The surface that the binder covers is a patch of strands and loops with a little helix, rich in acidic side chains. It belongs to a PRC-barrel domain-containing protein from Aureimonas, and the binder is an 88-residue helical minibinder.

Target sequence: MHRMILAATSALLLSGAAVQAQQAAAVEVNENVMLMPWNKSVDAIEGAKVLKSGDGVELGEVEAVLGTDANTPVALVVDFKGTTTGFTGSKVIPIDRFSPDGNRLTLTTSAAEIASFPEYAG

Starting binder: SLSLAERIAQVRQALREFQADYEEFARMLRRVKAAGPGGEEARERLLKMIKQTQRELRQAGLQAPAQVQPQVQELKVKFRDLFHALQQ

All structures and verdicts on binding here are computed, and none has been checked by experiment. Each trial alters the template, meaning the best design so far, and substitutions carry forward only when they improve on it.

## Trial 1

Q: Binder residues Arg7 and Ala14, in helix 1, make no steady contact with the target. What do R7Q and A14Q do?

A: The variant is a poorer predicted binder, with no reliable placement on the target. The contacts do not explain why.

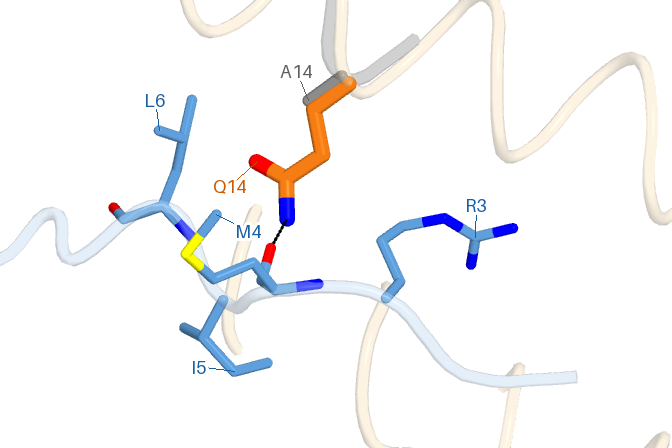
A14Q near target Arg3, Met4, Ile5 and Leu6, with the old side chain gray, the new one orange and target residues blue. Dashes in these pictures mark polar contacts in a single prediction; a bond that most other predictions lack is treated as absent in the text.

## Trial 2

Q: The binder's Gln10, also in helix 1, likewise lacks a steady partner. How does Q10L fare alongside A14Q?

A: The pair is predicted to weaken binding, and the pose becomes uncertain. Alanine favors helices, so losing it may cost something, but neither substitution is tested alone.

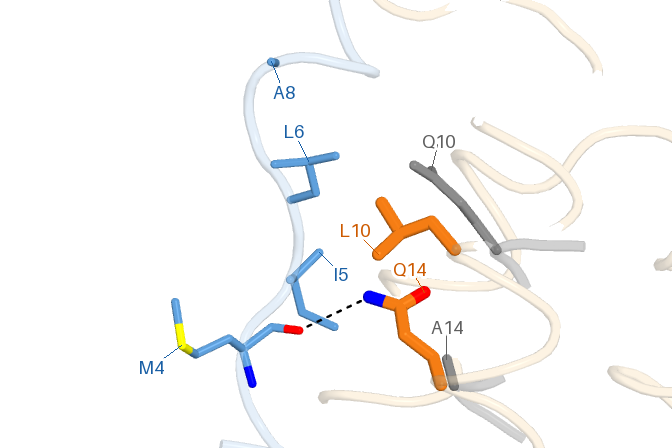
A14Q and Q10L near target Met4, Ile5, Leu6 and Ala8.

## Trial 3

Q: In binder helix 3, Lys76 hydrogen-bonds to the backbone of target Gly122, which Gln73 grazes. Binder Ala14 and Glu56 have no lasting contacts. What follows from A14M, E56N, Q73H and K76Q?

A: Predicted affinity decreases sharply, and no dependable pose emerges. Disturbing the lysine's hydrogen bond may contribute, though any of the four could be responsible.

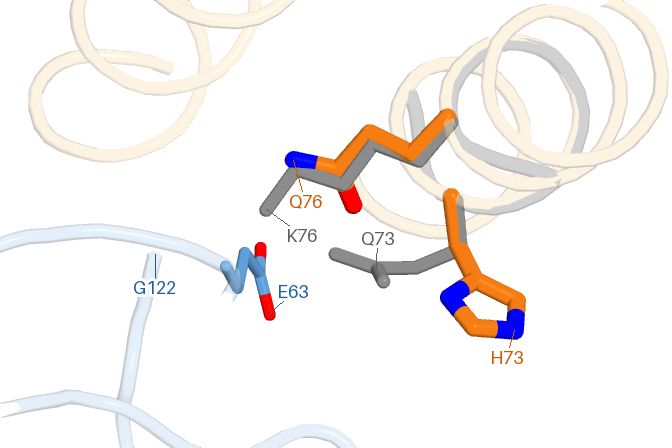
K76Q and Q73H, overlaid on the template's pose, with target Glu63 and Gly122.

## Trial 4

Q: Binder Gln59, in helix 2, brushes target Glu28, while binder Gln73 skims target Gly122. What about Q59W with Q73H?

A: The calculation strongly disfavors them and cannot place the binder with confidence. Rings may fit these polar margins less easily than flexible glutamines do.

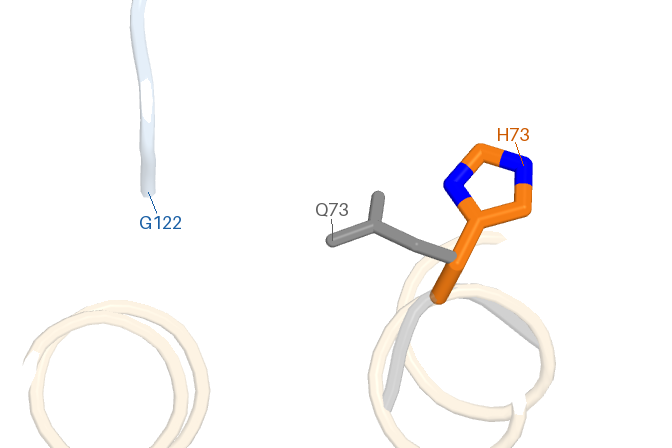
Q73H, overlaid on the template's pose, beside target Gly122.

## Trial 5

Q: In binder helix 2, Arg55 rests against target Glu31 and forms salt bridges with target Asp43 and Glu46. Binder Gln52 only just reaches Glu31. How do Q52W and R55Y fare?

A: They are expected to hurt badly, leaving no trustworthy pose. Tyrosine cannot replace arginine's charge among these carboxylates, a likely cause, although the tryptophan may contribute.

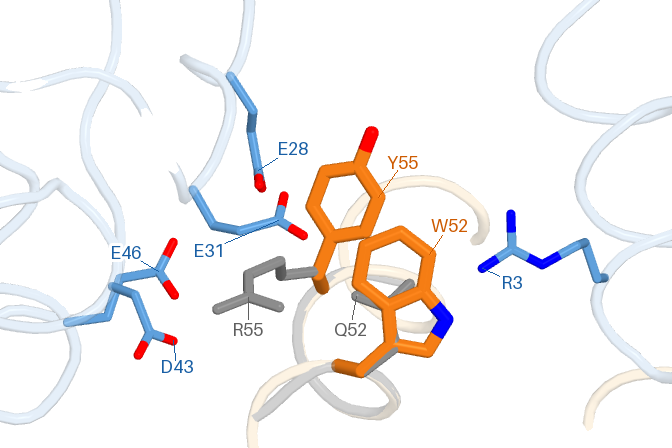
R55Y and Q52W, overlaid on the template's pose, with target Glu31, Asp43 and Glu46.

## Trial 6

Q: Arg80 in binder helix 3 pairs with target Asp79, whereas Asp21 in binder helix 1 has no regular partner. What comes of D21L and R80Y?

A: This is a far poorer predicted binder, with an unresolved position. Loss of the salt bridge is plausibly to blame, but D21L cannot be excluded.

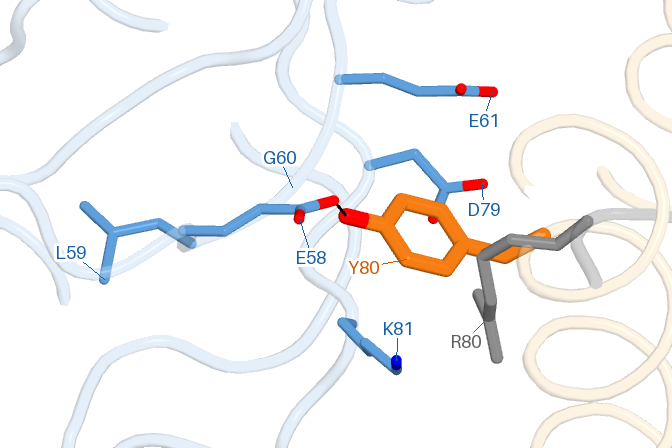
R80Y with target Glu61, Asp79 and Lys81.

## Trial 7

Q: Leu62 in binder helix 2 lies against target Ala121 and Gly122, and binder Arg80 bridges to target Asp79. Binder Gln10 and Glu56 hold no steady contacts. What do Q10T, E56N, L62F and R80V yield?

A: Predicted affinity decreases greatly, without a convincing pose. Valine cannot form the bridge, and phenylalanine may crowd the end of the target chain.

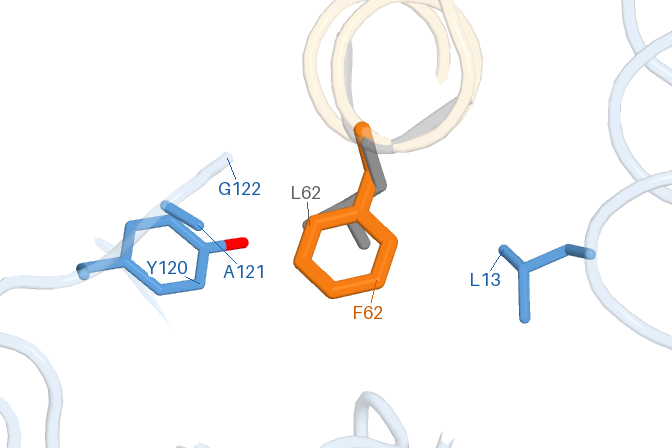
L62F, overlaid on the template's pose, with target Tyr120, Ala121 and Gly122.

## Trial 8

Q: Phe83 in binder helix 3 covers target Gly47, while Gln63 in binder helix 2 has no consistent partner. What is the effect of Q63M and F83K?

A: The pair is disfavored by the calculation, and its docking is uncertain. Lost ring packing may go uncompensated here, though the methionine's share is unknown.

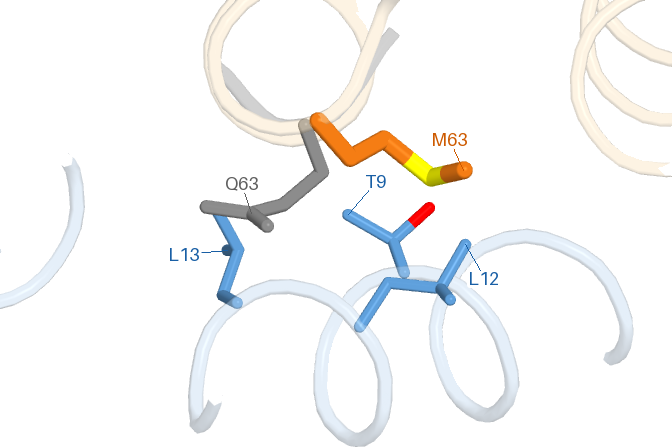
Q63M near target Thr9, Leu12 and Leu13.

## Trial 9

Q: Binder Gln59 lightly touches target Glu28, and binder Lys76 bonds to the backbone of target Gly122. What happens with Q59K and K76G?

A: Predicted affinity is about unchanged, so the template stays. The binder adopts a different pose in which neither new residue keeps a contact. Lys76 thus seems dispensable, at least in that arrangement.

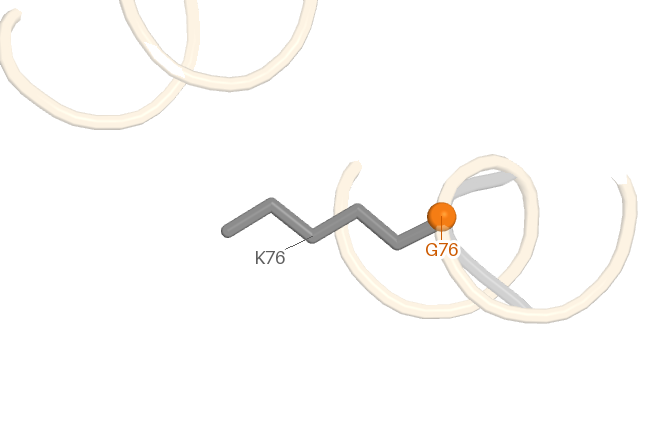
K76G, with the old binder overlaid on the new pose and no target residue near enough to draw.

## Trial 10

Q: Back in binder helix 1, Arg7 and Ala14 have no stable hold on the target. How do R7D and A14S compare?

A: They are expected to hurt, and no clear pose results. Lost contacts offer no explanation, but an effect on the helix itself is possible.

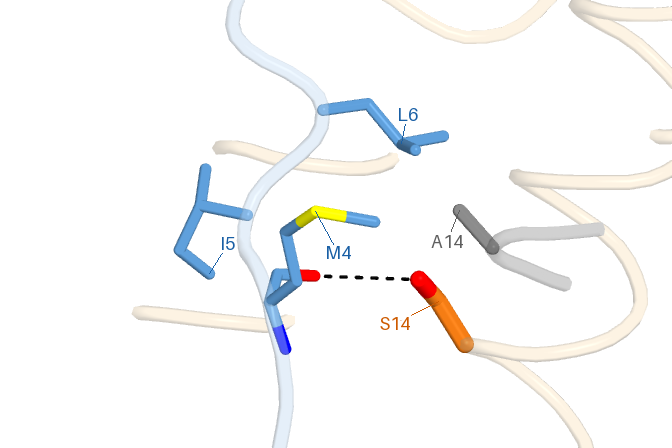
A14S near target Met4, Ile5 and Leu6.

## Trial 11

Q: His84 in binder helix 3 leans on target Glu61 and hydrogen-bonds to it, while binder Gln10 has no steady contact. What do Q10L and H84D bring?

A: Predicted affinity increases, and this becomes the template. In a shifted pose, binder Asp84 forms a salt bridge with target Lys49, while Leu10 stays unengaged. The bridge may outweigh both the like charge of nearby Glu61 and the loss of binder Lys51's bond to the backbone of target Glu46.

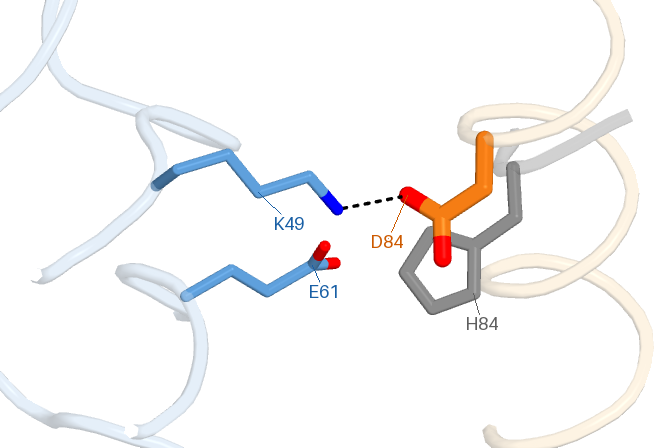
H84D with target Lys49 and Glu61.

## Trial 12

Q: In this template, binder Ala14 grazes target Leu6, and binder Arg7 remains unpartnered. What do R7Q and A14Q do here?

A: Again they are predicted to weaken binding. Neither glutamine holds a contact, and losing so faint a touch hardly explains the result.

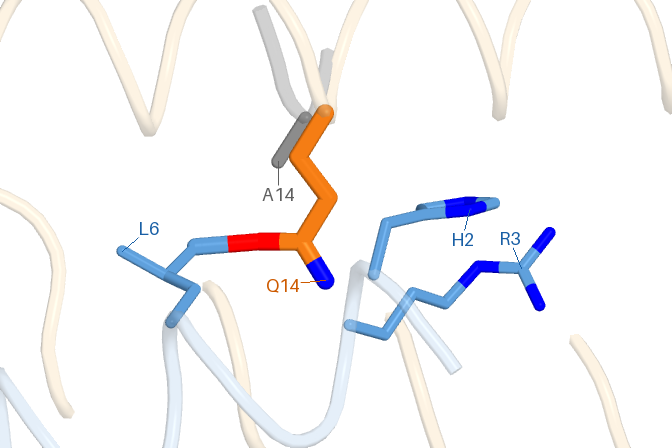
A14Q near target His2, Arg3 and Leu6.

## Trial 13

Q: Arg58 in binder helix 2 forms salt bridges with target Glu28 and Glu46, bonds to the backbone of target Glu63, and nestles against Glu63, Ala64 and Tyr120. Binder Phe83 covers target Gly47, and binder Glu17 and Glu56 brush target His2 and Arg3, respectively. What of E17L, E56D, R58V and F83L?

A: The variant is a much poorer predicted binder, lacking a credible pose. Short, neutral valine cannot reproduce arginine's network, making R58V the leading suspect among the four.

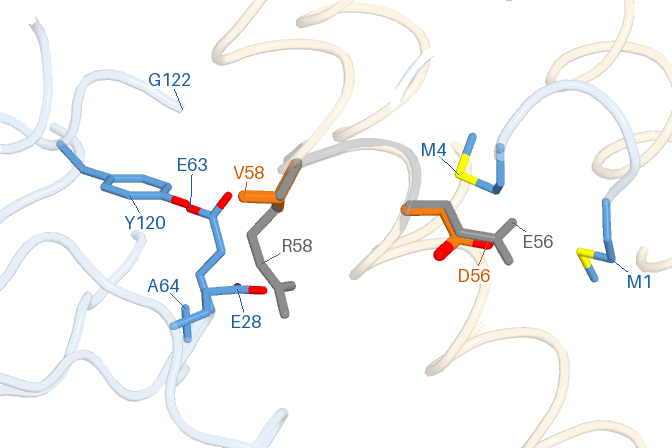
R58V and E56D, overlaid on the template's pose, with target Glu28, Glu63, Ala64 and Tyr120.

## Trial 14

Q: Binder Asp21 just meets target Met1, and Lys48 in binder helix 2 has no persistent contact. How do D21W and K48R fare?

A: They are strongly disfavored by the calculation, with placement left in doubt. The old contacts do not account for so large an effect.

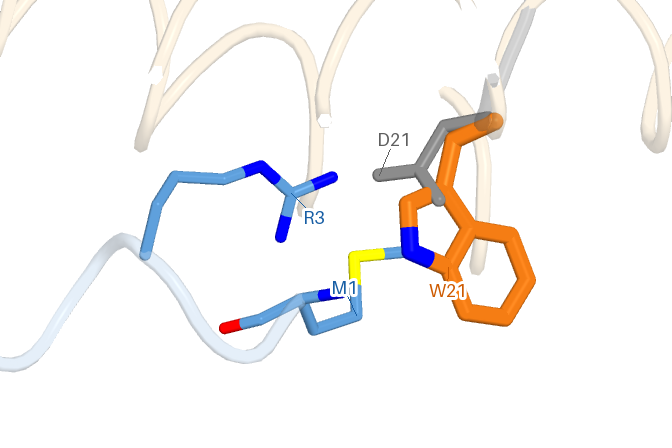
D21W, overlaid on the template's pose, with target Met1 and Arg3.

## Trial 15

Q: In binder helix 1, Ala14 skims target Leu6, and Phe18 has no steady target partner. What follows from A14Q with F18Q?

A: The pair is expected to help, and both enter the template. Neither glutamine engages the target, but binder Arg58 now rests against target Glu28. Binder Arg55 trades packing for a salt bridge at target Glu31 and loses its bridge to target Asp43. The benefit seems indirect, and since earlier variants with A14Q fare worse, F18Q or the combination may be responsible.

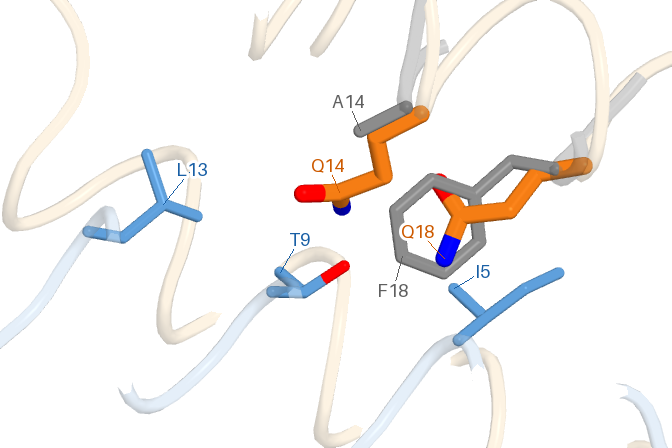
A14Q and F18Q, with the old binder overlaid on the new pose, near target Ile5, Thr9 and Leu13.

## Trial 16

Q: Gly61 in binder helix 2 scarcely meets target Ala121 and Gly122, and binder Phe83 covers target Gly47. Binder Leu10 and Gln14 are unengaged. What do L10Q, Q14A, G61A and F83R do?

A: They are predicted to strengthen binding and give the new template, restoring the starting residues at 10 and 14. Binder Ala61 sits against target Gly122, and binder Arg83 pairs with target Glu61. As the pose shifts, binder Lys48 takes over a bridge to target Asp43 from Lys51, which regains its backbone bond to target Glu46. The contacts gained in trial 15 disappear. Added charge pairing and a snug methyl group probably help, though neither is isolated.

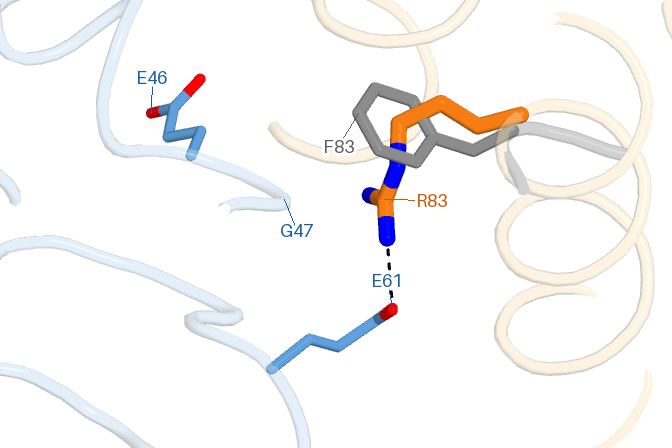
F83R with target Glu46, Gly47 and Glu61.

## Trial 17

Q: Binder Lys51 bonds to the backbones of target Asp43 and Glu46, whose side chains pair with binder Arg55. Binder Gln59 hydrogen-bonds to target Glu28, and binder Lys76 holds target Glu63 and Gly122. What results from K51E, R55E, Q59R and K76L?

A: Predicted affinity decreases steeply, no reliable pose remains, and the template stands. Glutamates facing an acidic patch probably repel it, though the other substitutions may add to the damage.

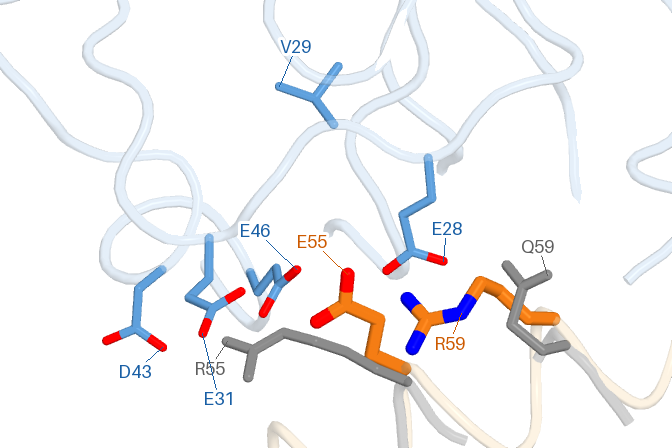
Q59R and R55E, overlaid on the template's pose, with target Glu28, Glu31, Asp43 and Glu46.

## What the target wants

The best design comes from trial 16. It carries F18Q, G61A, F83R and H84D and is a far better predicted binder than the start.

Final binder: SLSLAERIAQVRQALREQQADYEEFARMLRRVKAAGPGGEEARERLLKMIKQTQRELRQAALQAPAQVQPQVQELKVKFRDLRDALQQ

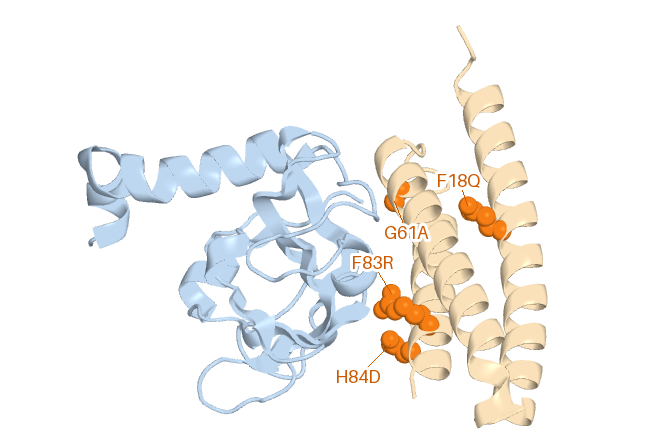
The final complex, with the target pale blue, the binder pale orange and side chains that differ from the start as orange spheres.

The predictions favor long, positive side chains on binder helices 2 and 3. Arg58 reaches target Glu28 and Glu46, while binder Lys48, Lys51 and Arg55 gather around target Asp43 and Glu46. Binder Lys76, Arg80 and Arg83 pair with target Glu63, Asp79 and Glu61, respectively. Charge alone may not suffice at 83, since lysine there, with Q63M on the starting design, is disfavored.

Elsewhere on the binder, the favored design has an acid at 84 facing target Lys49, hydrogen-bonding glutamines at 59 and 73, and the aliphatic Ala61 and Leu62 against the end of the target chain. Gln18 may contribute indirectly. With the caution that every trial combines substitutions, the predictions argue against removing the arginines at 55, 58 and 80, placing acids at 51 and 55, or adding bulky aromatic rings along this polar interface.